# Antibody changes against gamma-glutamylcyclotransferase

The target is gamma-glutamylcyclotransferase from the TACK group, possibly a single domain of it.

Target sequence: MSRREHAVLEGFRLEFNKISSQNPREGYANIVRDPESVVEGILYEIEESDLRKLDKFKGYPSHYRRTRVYVKLDNGERVEAITYIAQPEKVKSGLRPSKEYLSHLLRGSDLLSKEYCEKLKRIPTL

Starting antibody Fv, numbered sequentially along each chain: VH: QVQLQQPGAELVKPGASVKLSCKASGYTSTSYTDHWVKQRPGRGLEWIGRIKPEDGKTKYNEKFKSKATLTVDKPSSTAYMQLSSLTSEDSAVYYCARLHYDDSLIYLYWGQGTTLTVSS VL: QAVVTQESALTTSPGETVTLTCRSSTGAVDEGNYANWVQEKPDHLFTGLIGGTSDRIPGVPARFSGSLIGDKAALTITGAQTEDEAIYFCALILNSALVFGGGTKLTVL

Predicted starting complex, target first:
Amino acid sequence: MSRREHAVLEGFRLEFNKISSQNPREGYANIVRDPESVVEGILYEIEESDLRKLDKFKGYPSHYRRTRVYVKLDNGERVEAITYIAQPEKVKSGLRPSKEYLSHLLRGSDLLSKEYCEKLKRIPTL
Amino acid sequence: QVQLQQPGAELVKPGASVKLSCKASGYTSTSYTDHWVKQRPGRGLEWIGRIKPEDGKTKYNEKFKSKATLTVDKPSSTAYMQLSSLTSEDSAVYYCARLHYDDSLIYLYWGQGTTLTVSS
Amino acid sequence: QAVVTQESALTTSPGETVTLTCRSSTGAVDEGNYANWVQEKPDHLFTGLIGGTSDRIPGVPARFSGSLIGDKAALTITGAQTEDEAIYFCALILNSALVFGGGTKLTVL
């Protein structure tokens, strides 16, 4: 019914450079182009109504855009998925996630590799 | 403008080793990788491998793992490829190419190539 | 062992629009494959045209454009010129390696 699998997005890097309208020092998650990096994540199968809720939460289309990417599963299969990328005008360098925001991401990281999780834990916060 | 300078030609004997150079000038970016490509007549282009100058980490095409060794010298902005145990199959044009991925643009700059001739 | 496939040859005329394609054996080409287009002219003269799927390299004429069309990367030459007669290689980044197509020989008559 619902799908929840470890997936790897090649050619991108995770950054926290999407601006917050509430706190000028806070950055939210974004993926940036980097042919030498990967992003680890979780592939979900969701219904259309859930996509609308995610759109609302992400502030699509004003803050993020949707894009189609291929992610690699642990069995080597490549699967088409939708992800969000911050609009260029919503990106700023020098931002940091809040401790609370990062802790929420880490709670969803149970399927990620140990190495990647350790990398996430080292991210500087506000 | 970025320029990648390679010697035009090298002549070597079978069984020897050669170290091909690729010197970069006019470049200030910190996000790039240096790639090496082999071209033989009628054979298209073959990727040999790449090196990240920032930390010296390499990745090789499996076909070339025992043939090629990639290094960089940061102070001189020069990348090197050493080819060992040369045979006539190694006679080719060898290109260095720099993949620039600093911000908004992701593209390859090409050197003009070194023609390597392995002749007894 | 990813394979990248291009048309072996195409013929066009001055002023015409021609599109070259680039397909991957691993599945549809997307922005994460960073399609690059390179022009080879006689005496191994290599000139980069397009990187990152659609980014024109500085100094490249505006008649060259890159895109994704269906499952493929594409190079479009709008208003081909006689000097565009060349071999065009596509390169994709697949599993952190560059994989080259066999090249398309473009003839402009």
């Amino acid at each position: 019914m619902s799908r929840r699998e470890h997936a790897v997005l090649e050619g991108f890097r995770l950054e926290f450079n999407k601006i917050s309208s509430q706190n000028p020092r806070e950055g939210y998650a974004n993926i940036v182009r980097d042919p030498e990096s990967v992003v680890e994540g979780i592939l979900y199968e969701i219904e259309e109504s859930d996509l609308r809720k995610l759109d609302k939460f992400k502030g699509y289309p004003s803050h993020y855009r949707r894009t189609r990417v291929y992610v690699k599963l642990d069995n080597g299969e490549r699967v088409e998925a939708i992800t969000y990328i911050a609009q260029p005008e919503k990106v700023k360098s020098g931002l940091r996630p809040s401790k609370e925001y990062l802790s929420h991401l880490l709670r969803g990281s149970d399927l990620l590799s140990k190495e990647y999780c350790e990398k996430l834990k080292r991210i500087p916060t506000l | 403008q970025v320029q990648l300078q390679q010697p035009g030609a090298e002549l070597v004997k079978p069984g020897a080793s050669v170290k091909l150079s690729c010197k970069a000038s006019g470049y200030t970016s910190t996000s790039y990788t240096d790639h090496w490509v082999k071209q033989r007549p009628g054979r298209g282009l073959e990727w040999i491998g790449r090196i990240k100058p920032e930390d010296g980490k390499t990745k090789y095409n499996e076909k070339f793992k025992s043939k090629a060794t990639l290094t960089v010298d940061k102070p001189s902005s020069t990348a090197y490829m050493q080819l060992s145990s040369l045979t006539s199959e190694d006679s080719a044009v060898y290109y260095c190419a720099r993949l620039h991925y600093d911000d908004s643009l992701i593209y390859l700059y090409w050197g003009q190539g070194t023609t390597l001739t392995v002749s007894s | 062992q990813a394979v990248v496939t291009q048309e072996s040859a195409l013929t066009t005329s001055p002023g015409e629009t021609v599109t070259l394609t680039c397909r991957s054996s691993t599945g549809a080409v997307d922005e994460g494959n960073y399609a690059n287009w390179v022009q080879e002219k006689p005496d191994h003269l290599f000139t980069g045209l397009i990187g990152g799927t659609s980014d024109r390299i500085p100094g490249v004429p505006a008649r060259f454009s890159g895109s994704l069309i269906g499952d493929k990367a594409a190079l479009t030459i709008t208003g081909a010129q006689t000097e565009d007669e060349a071999i065009y290689f596509c390169a994709l980044i697949l599993n952190s390696a560059l994989v080259f197509g066999g090249g398309t020989k473009l003839t402009v008559l």

All structures and binding outcomes here are computer predictions, not measurements.

## Trial 1: light-chain Y34Q

With light-chain Y34Q, in CDR-L1, predicted affinity is higher. The tyrosine hydrogen-bonds to the backbone of target G11 and D34 and rests against G11, R33 and P35. Glutamine keeps only the G11 bond and the P35 packing, while light-chain E31 gains a hydrogen bond to target T67. A slimmer side chain may let the loop settle more comfortably. This becomes the working design.

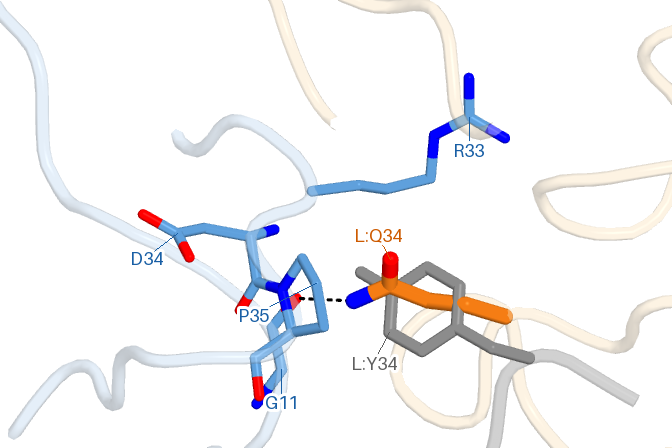
Light-chain Y34Q near target G11, R33, D34 and P35, with the old side chain gray, the new one orange and target residues blue. Each close-up shows one of several predicted models, with close polar atoms joined by dashes; the text goes by what most predictions agree on, which may be fewer bonds.

## Trial 2: heavy-chain Y101E and light-chain G32S

Together, heavy-chain Y101E and light-chain G32S are predicted to be very harmful. Y101, in CDR-H3, covers the target's D34–P35–E36 loop, while G32, in CDR-L1, only grazes target E10, G11 and F12. The variant cannot be placed on the target with confidence. Glutamate might be repelled by the acidic loop, but either change could be responsible, and both are dropped.

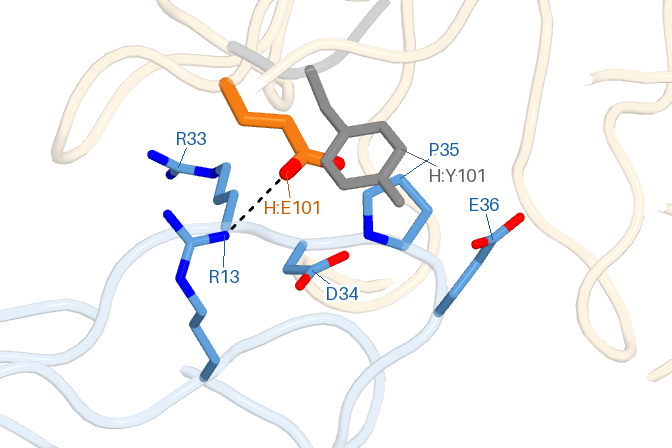
Heavy-chain Y101E with target R13, R33, D34, P35 and E36.

## Trial 3: light-chain S96R

Light-chain S96R is predicted to be helpful. The serine, in CDR-L3, has no lasting contact with the target, whereas arginine just reaches target P35 and V38. Light-chain Q34 also picks up packing against target R33. These modest contacts do not fully explain the gain, though a positive charge may suit the nearby acidic loop. R96 joins the working design.

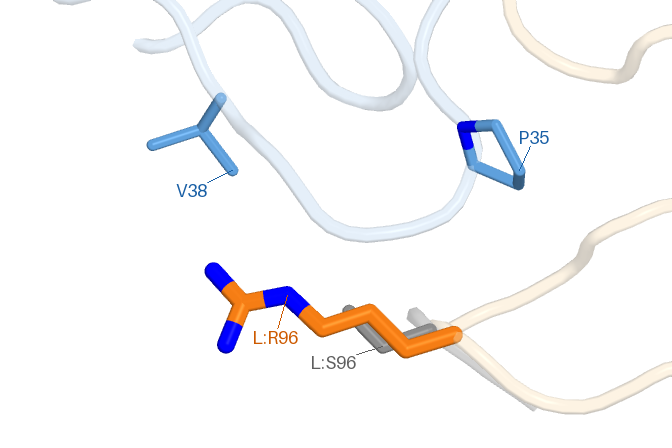
Light-chain S96R beside target P35 and V38.

## Trial 4: heavy-chain S104R and light-chain I93Q

Pairing heavy-chain S104R with light-chain I93Q leaves predicted affinity about the same. Heavy-chain residue 104, in CDR-H3, bonds to target R33 through its own backbone, which arginine does as well as serine. In CDR-L3, glutamine lies against target P35 as isoleucine did. The preserved contacts probably explain the tolerance, and neither change is kept.

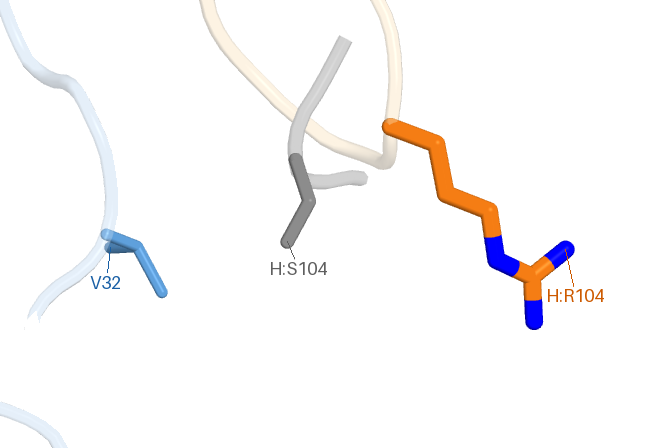
Heavy-chain S104R near target V32.

## Trial 5: heavy-chain L105V and light-chain G32I

Predicted affinity is far lower with heavy-chain L105V and light-chain G32I. Beforehand, L105 in CDR-H3 brushes target R33, and G32 brushes target E10, G11 and F12. Afterward, no reliable binding arrangement emerges. Both new residues branch close to the backbone and could strain their loops, but this trial cannot separate their effects. The working design stands.

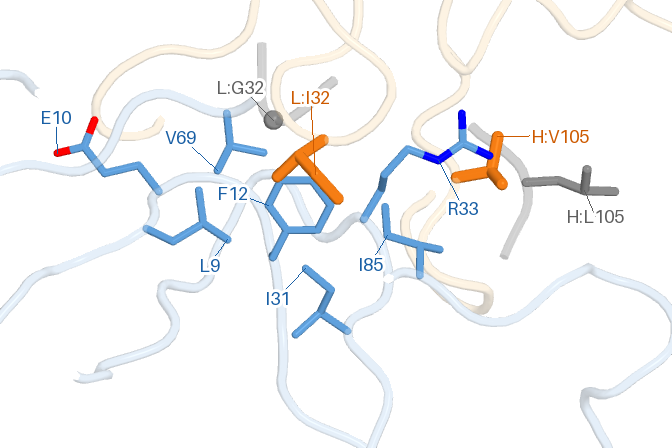
Light-chain G32I and heavy-chain L105V, overlaid on the earlier design's pose, with target L9, E10, F12, I31, R33, V69 and I85.

## Trial 6: light-chain D30M

For light-chain D30M, in CDR-L1, predicted affinity is higher. Aspartate sits against target V69 and Y70 and hydrogen-bonds to the Y70 backbone. Methionine gives up that bond but spreads across R68, V69, Y70 and E80, all in target strands. Its flexible, nonpolar chain plausibly suits this surface and removes a negative charge near E80.

Other contacts shift too. Light-chain A28 trades packing on target Y70 for a backbone hydrogen bond, and light-chain G70 loses its bond to target R68. Light-chain R96 now packs and forms a salt bridge with target E36. M30 is carried forward.

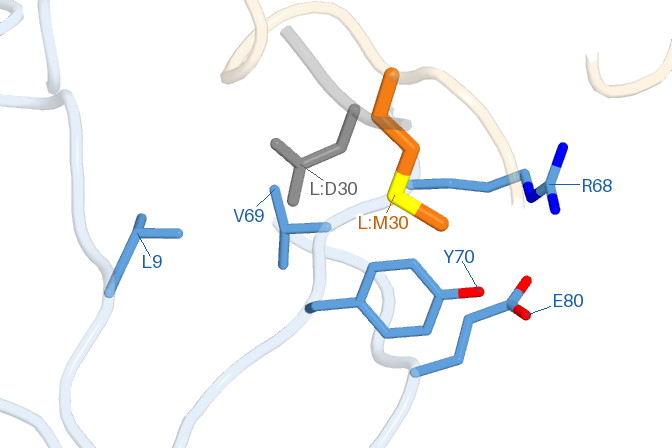
Light-chain D30M with target L9, R68, V69, Y70 and E80.

## Trial 7: light-chain N95I

Light-chain N95I is predicted to be harmless, with no real gain. The CDR-L3 asparagine hardly meets target E10, while isoleucine presses against E10, E36 and S37. Light-chain R96 also adds a bond between its backbone and that of target P35. The extra contact may bring little because a nonpolar group is a poor partner for these polar residues. N95 stays.

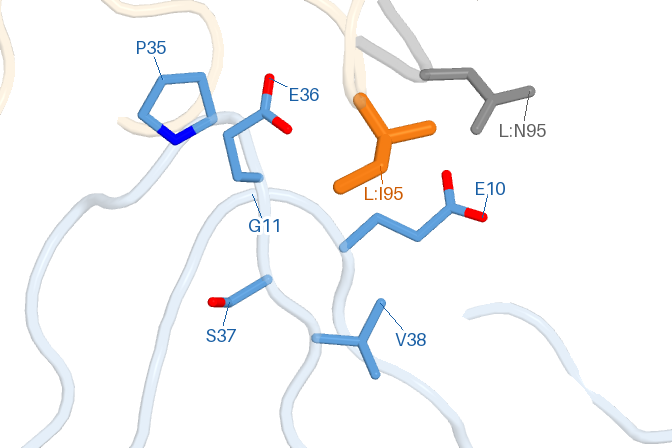
Light-chain N95I among target E10, G11, P35, E36, S37 and V38.

## Trial 8: heavy-chain Y101L

Heavy-chain Y101L is predicted to be very harmful. Where tyrosine spans target D34, P35 and E36, leucine reaches only P35. Heavy-chain L99 also loses P35, and light-chain R96 loses its packing and salt bridge with E36, although light-chain G70 regains its bond to target R68. Being hydrophobic seems insufficient here: the broad, flat ring probably matters, as aromatic rings pack well against proline. The change is discarded.

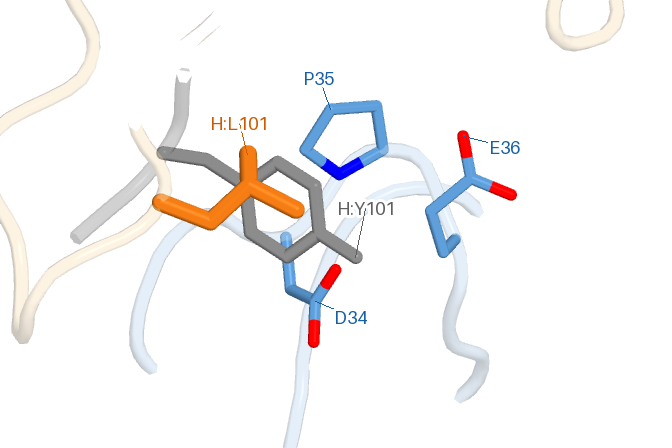
Heavy-chain Y101L at target D34, P35 and E36.

## Trial 9: light-chain R96K

Predicted affinity is essentially unchanged by light-chain R96K. Arginine packs against target E36, forms a salt bridge with it and hydrogen-bonds to its backbone. Lysine retains only the packing. This suggests that a long, positive side chain is enough and that those particular bonds are dispensable. The working design keeps R96.

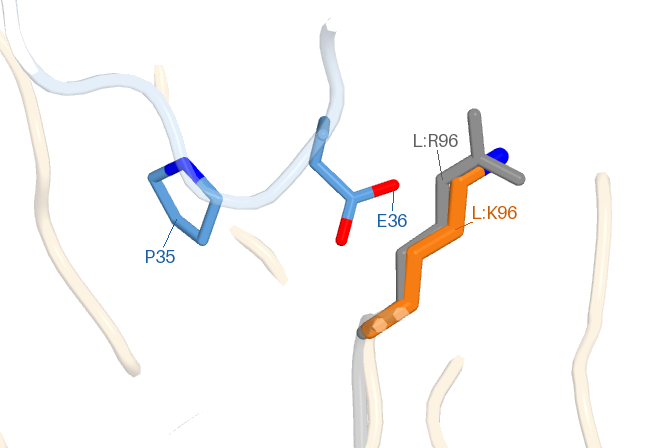
Light-chain R96K next to target P35 and E36.

## Trial 10: light-chain G32D

With light-chain G32D, predicted affinity is lower. Glycine merely skims target F12, whereas aspartate packs against V69 and Y70 and bonds to the Y70 backbone. Heavy-chain K52, S104 and I106 gain contacts with target E36, R33 and P35, respectively.

However, light-chain T26 and E31 lose their hydrogen bonds to target R78 and T67, and light-chain R96 loses its salt bridge. Making room for a side chain appears to displace CDR-L1, at a cost the new contacts do not repay. Glycine is retained.

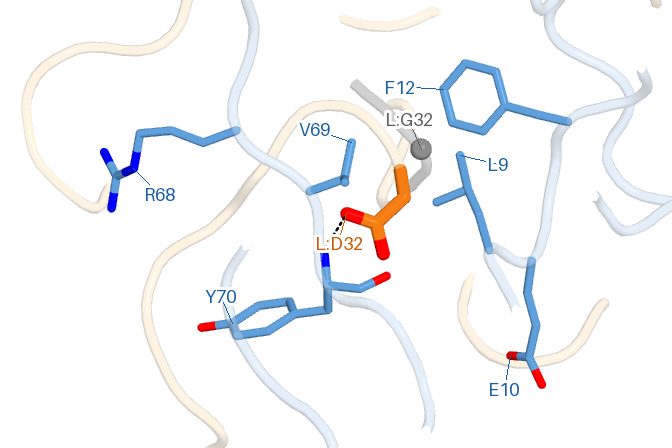
Light-chain G32D with target L9, E10, F12, R68, V69 and Y70.

## Trial 11: heavy-chain Y101V

Heavy-chain Y101V leaves predicted affinity far lower. Tyrosine's cover over target D34, P35 and E36 shrinks to faint contact with R33 and P35. Heavy-chain R50 gains packing on E36, but light-chain R96 loses its salt bridge there. Like leucine, valine seems unable to replace the ring's surface, so Y101 remains.

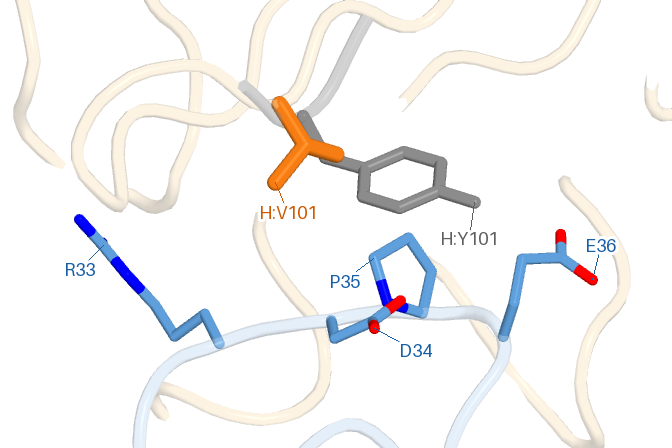
Heavy-chain Y101V near target R33, D34, P35 and E36.

## Trial 12: heavy-chain Y101R and light-chain D55G

The combination of heavy-chain Y101R and light-chain D55G is predicted to be severely harmful. It removes both the ring over target D34–E36 and the salt bridge from D55, in CDR-L2, to target R33, and the modelled placement becomes uncertain. Losing the tyrosine could be enough, so the value of D55 is unresolved. Neither change is adopted.

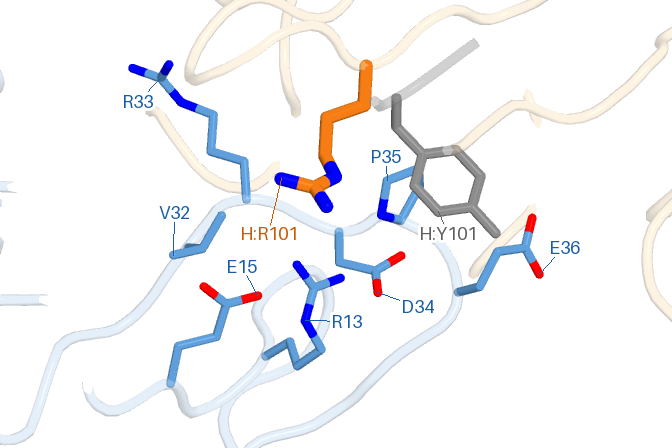
Heavy-chain Y101R with target R13, E15, V32, R33, D34, P35 and E36.

## Trial 13: light-chain G32I

On its own, light-chain G32I gives a much lower predicted affinity. Glycine's faint touch on target F12 becomes packing against E10 and F12, and light-chain R96 loses its salt bridge to target E36. Since R96K loses that bridge without penalty, the contacts alone do not explain the drop. As with aspartate, the position probably lacks room or needs glycine's backbone flexibility. G32 stays in the working design.

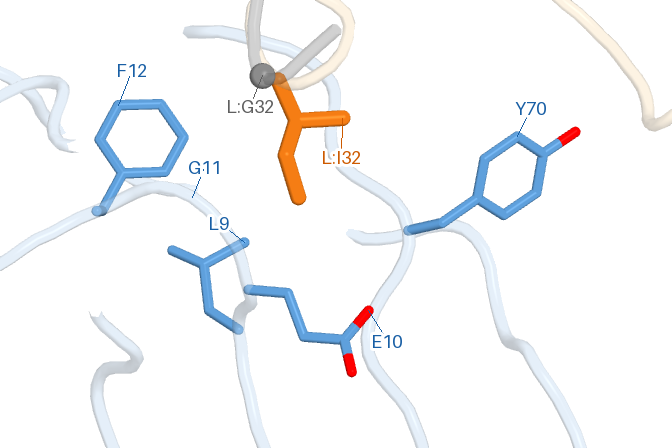
Light-chain G32I beside target L9, E10, G11, F12 and Y70.

## Trial 14: heavy-chain S29F and light-chain Q34A

Heavy-chain S29F and light-chain Q34A together are predicted to be helpful. Heavy-chain residue 29, in CDR-H1, makes no persistent target contact as either serine or phenylalanine. Alanine gives up glutamine's bond to the target G11 backbone and its packing on R33, while heavy-chain S104 gains a hydrogen bond to the R33 backbone.

Phenylalanine might support its loop internally, or alanine might relieve crowding, but neither can be credited alone. Both enter the working design.

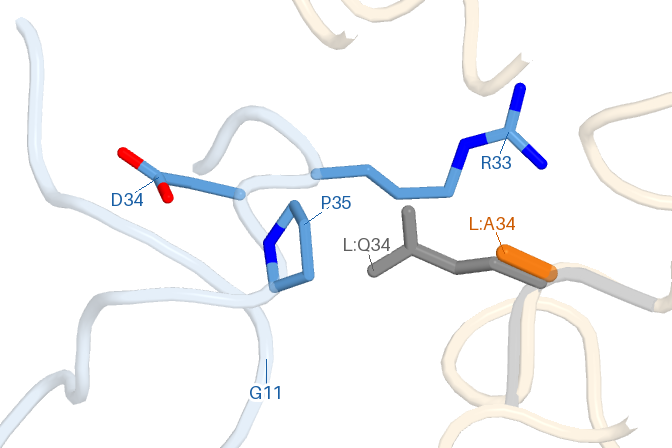
Light-chain Q34A with target G11, R33, D34 and P35.

## Trial 15: heavy-chain T33V

Heavy-chain T33V, in CDR-H1, is predicted to be neutral. Threonine and the similarly shaped valine both rest against target E36, suggesting that the hydroxyl adds little. The change is not kept.

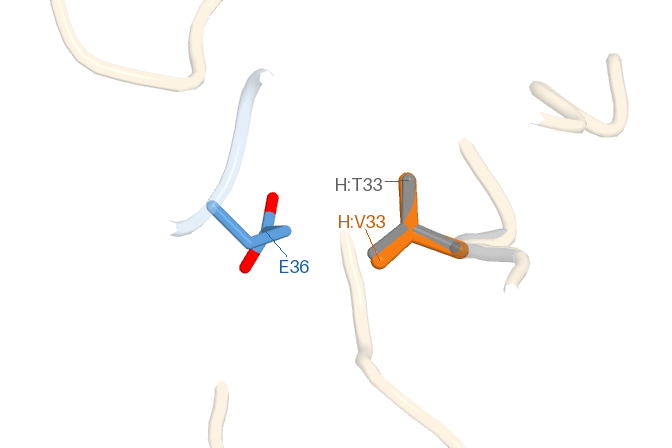
Heavy-chain T33V against target E36.

## The final design

The best design comes from trial 14, with predicted affinity far higher than at the start and a confidently modelled interface. It carries heavy-chain S29F and light-chain D30M, Y34A and S96R.

Final sequences: VH: QVQLQQPGAELVKPGASVKLSCKASGYTFTSYTDHWVKQRPGRGLEWIGRIKPEDGKTKYNEKFKSKATLTVDKPSSTAYMQLSSLTSEDSAVYYCARLHYDDSLIYLYWGQGTTLTVSS VL: QAVVTQESALTTSPGETVTLTCRSSTGAVMEGNAANWVQEKPDHLFTGLIGGTSDRIPGVPARFSGSLIGDKAALTITGAQTEDEAIYFCALILNRALVFGGGTKLTVL

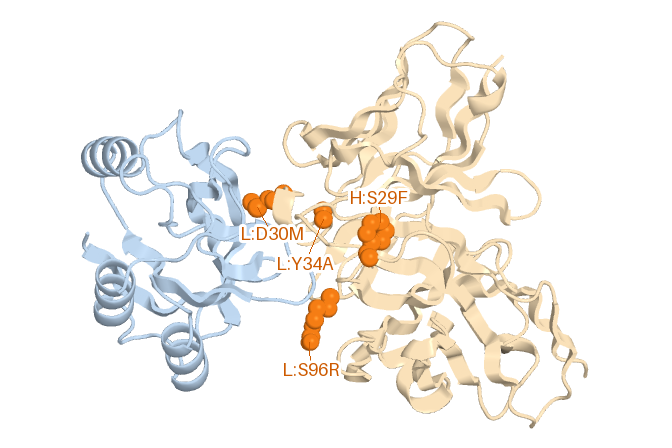
The final complex, with the target pale blue, the antibody pale orange and side chains that differ from the start as orange spheres.

## What this target wants from a binder

The predictions favor close coverage of target R33–E36. Keep tyrosine at heavy-chain 101, whose ring spans D34, P35 and E36, with heavy-chain L99 and light-chain I93 also meeting P35. Around E36, the modelled interface uses positive side chains: heavy-chain R50 and K52, and arginine or lysine at light-chain 96. Target R33 is held by light-chain D55 and G52 and heavy-chain S104 and I106, though none was tested alone.

On the target's strands, the predictions prefer flexible, nonpolar methionine to aspartate at light-chain 30, lying across R68–Y70 and E80. Nearby, acidic light-chain E31 and D71 pair with target R65 and R68. Light-chain 34 appears to suit something smaller than tyrosine, although alanine was tried only alongside heavy-chain S29F.

The predictions argue against replacing the ring at heavy-chain 101 with an aliphatic side chain, or giving up glycine at light-chain 32, even when the replacement touches more of the target.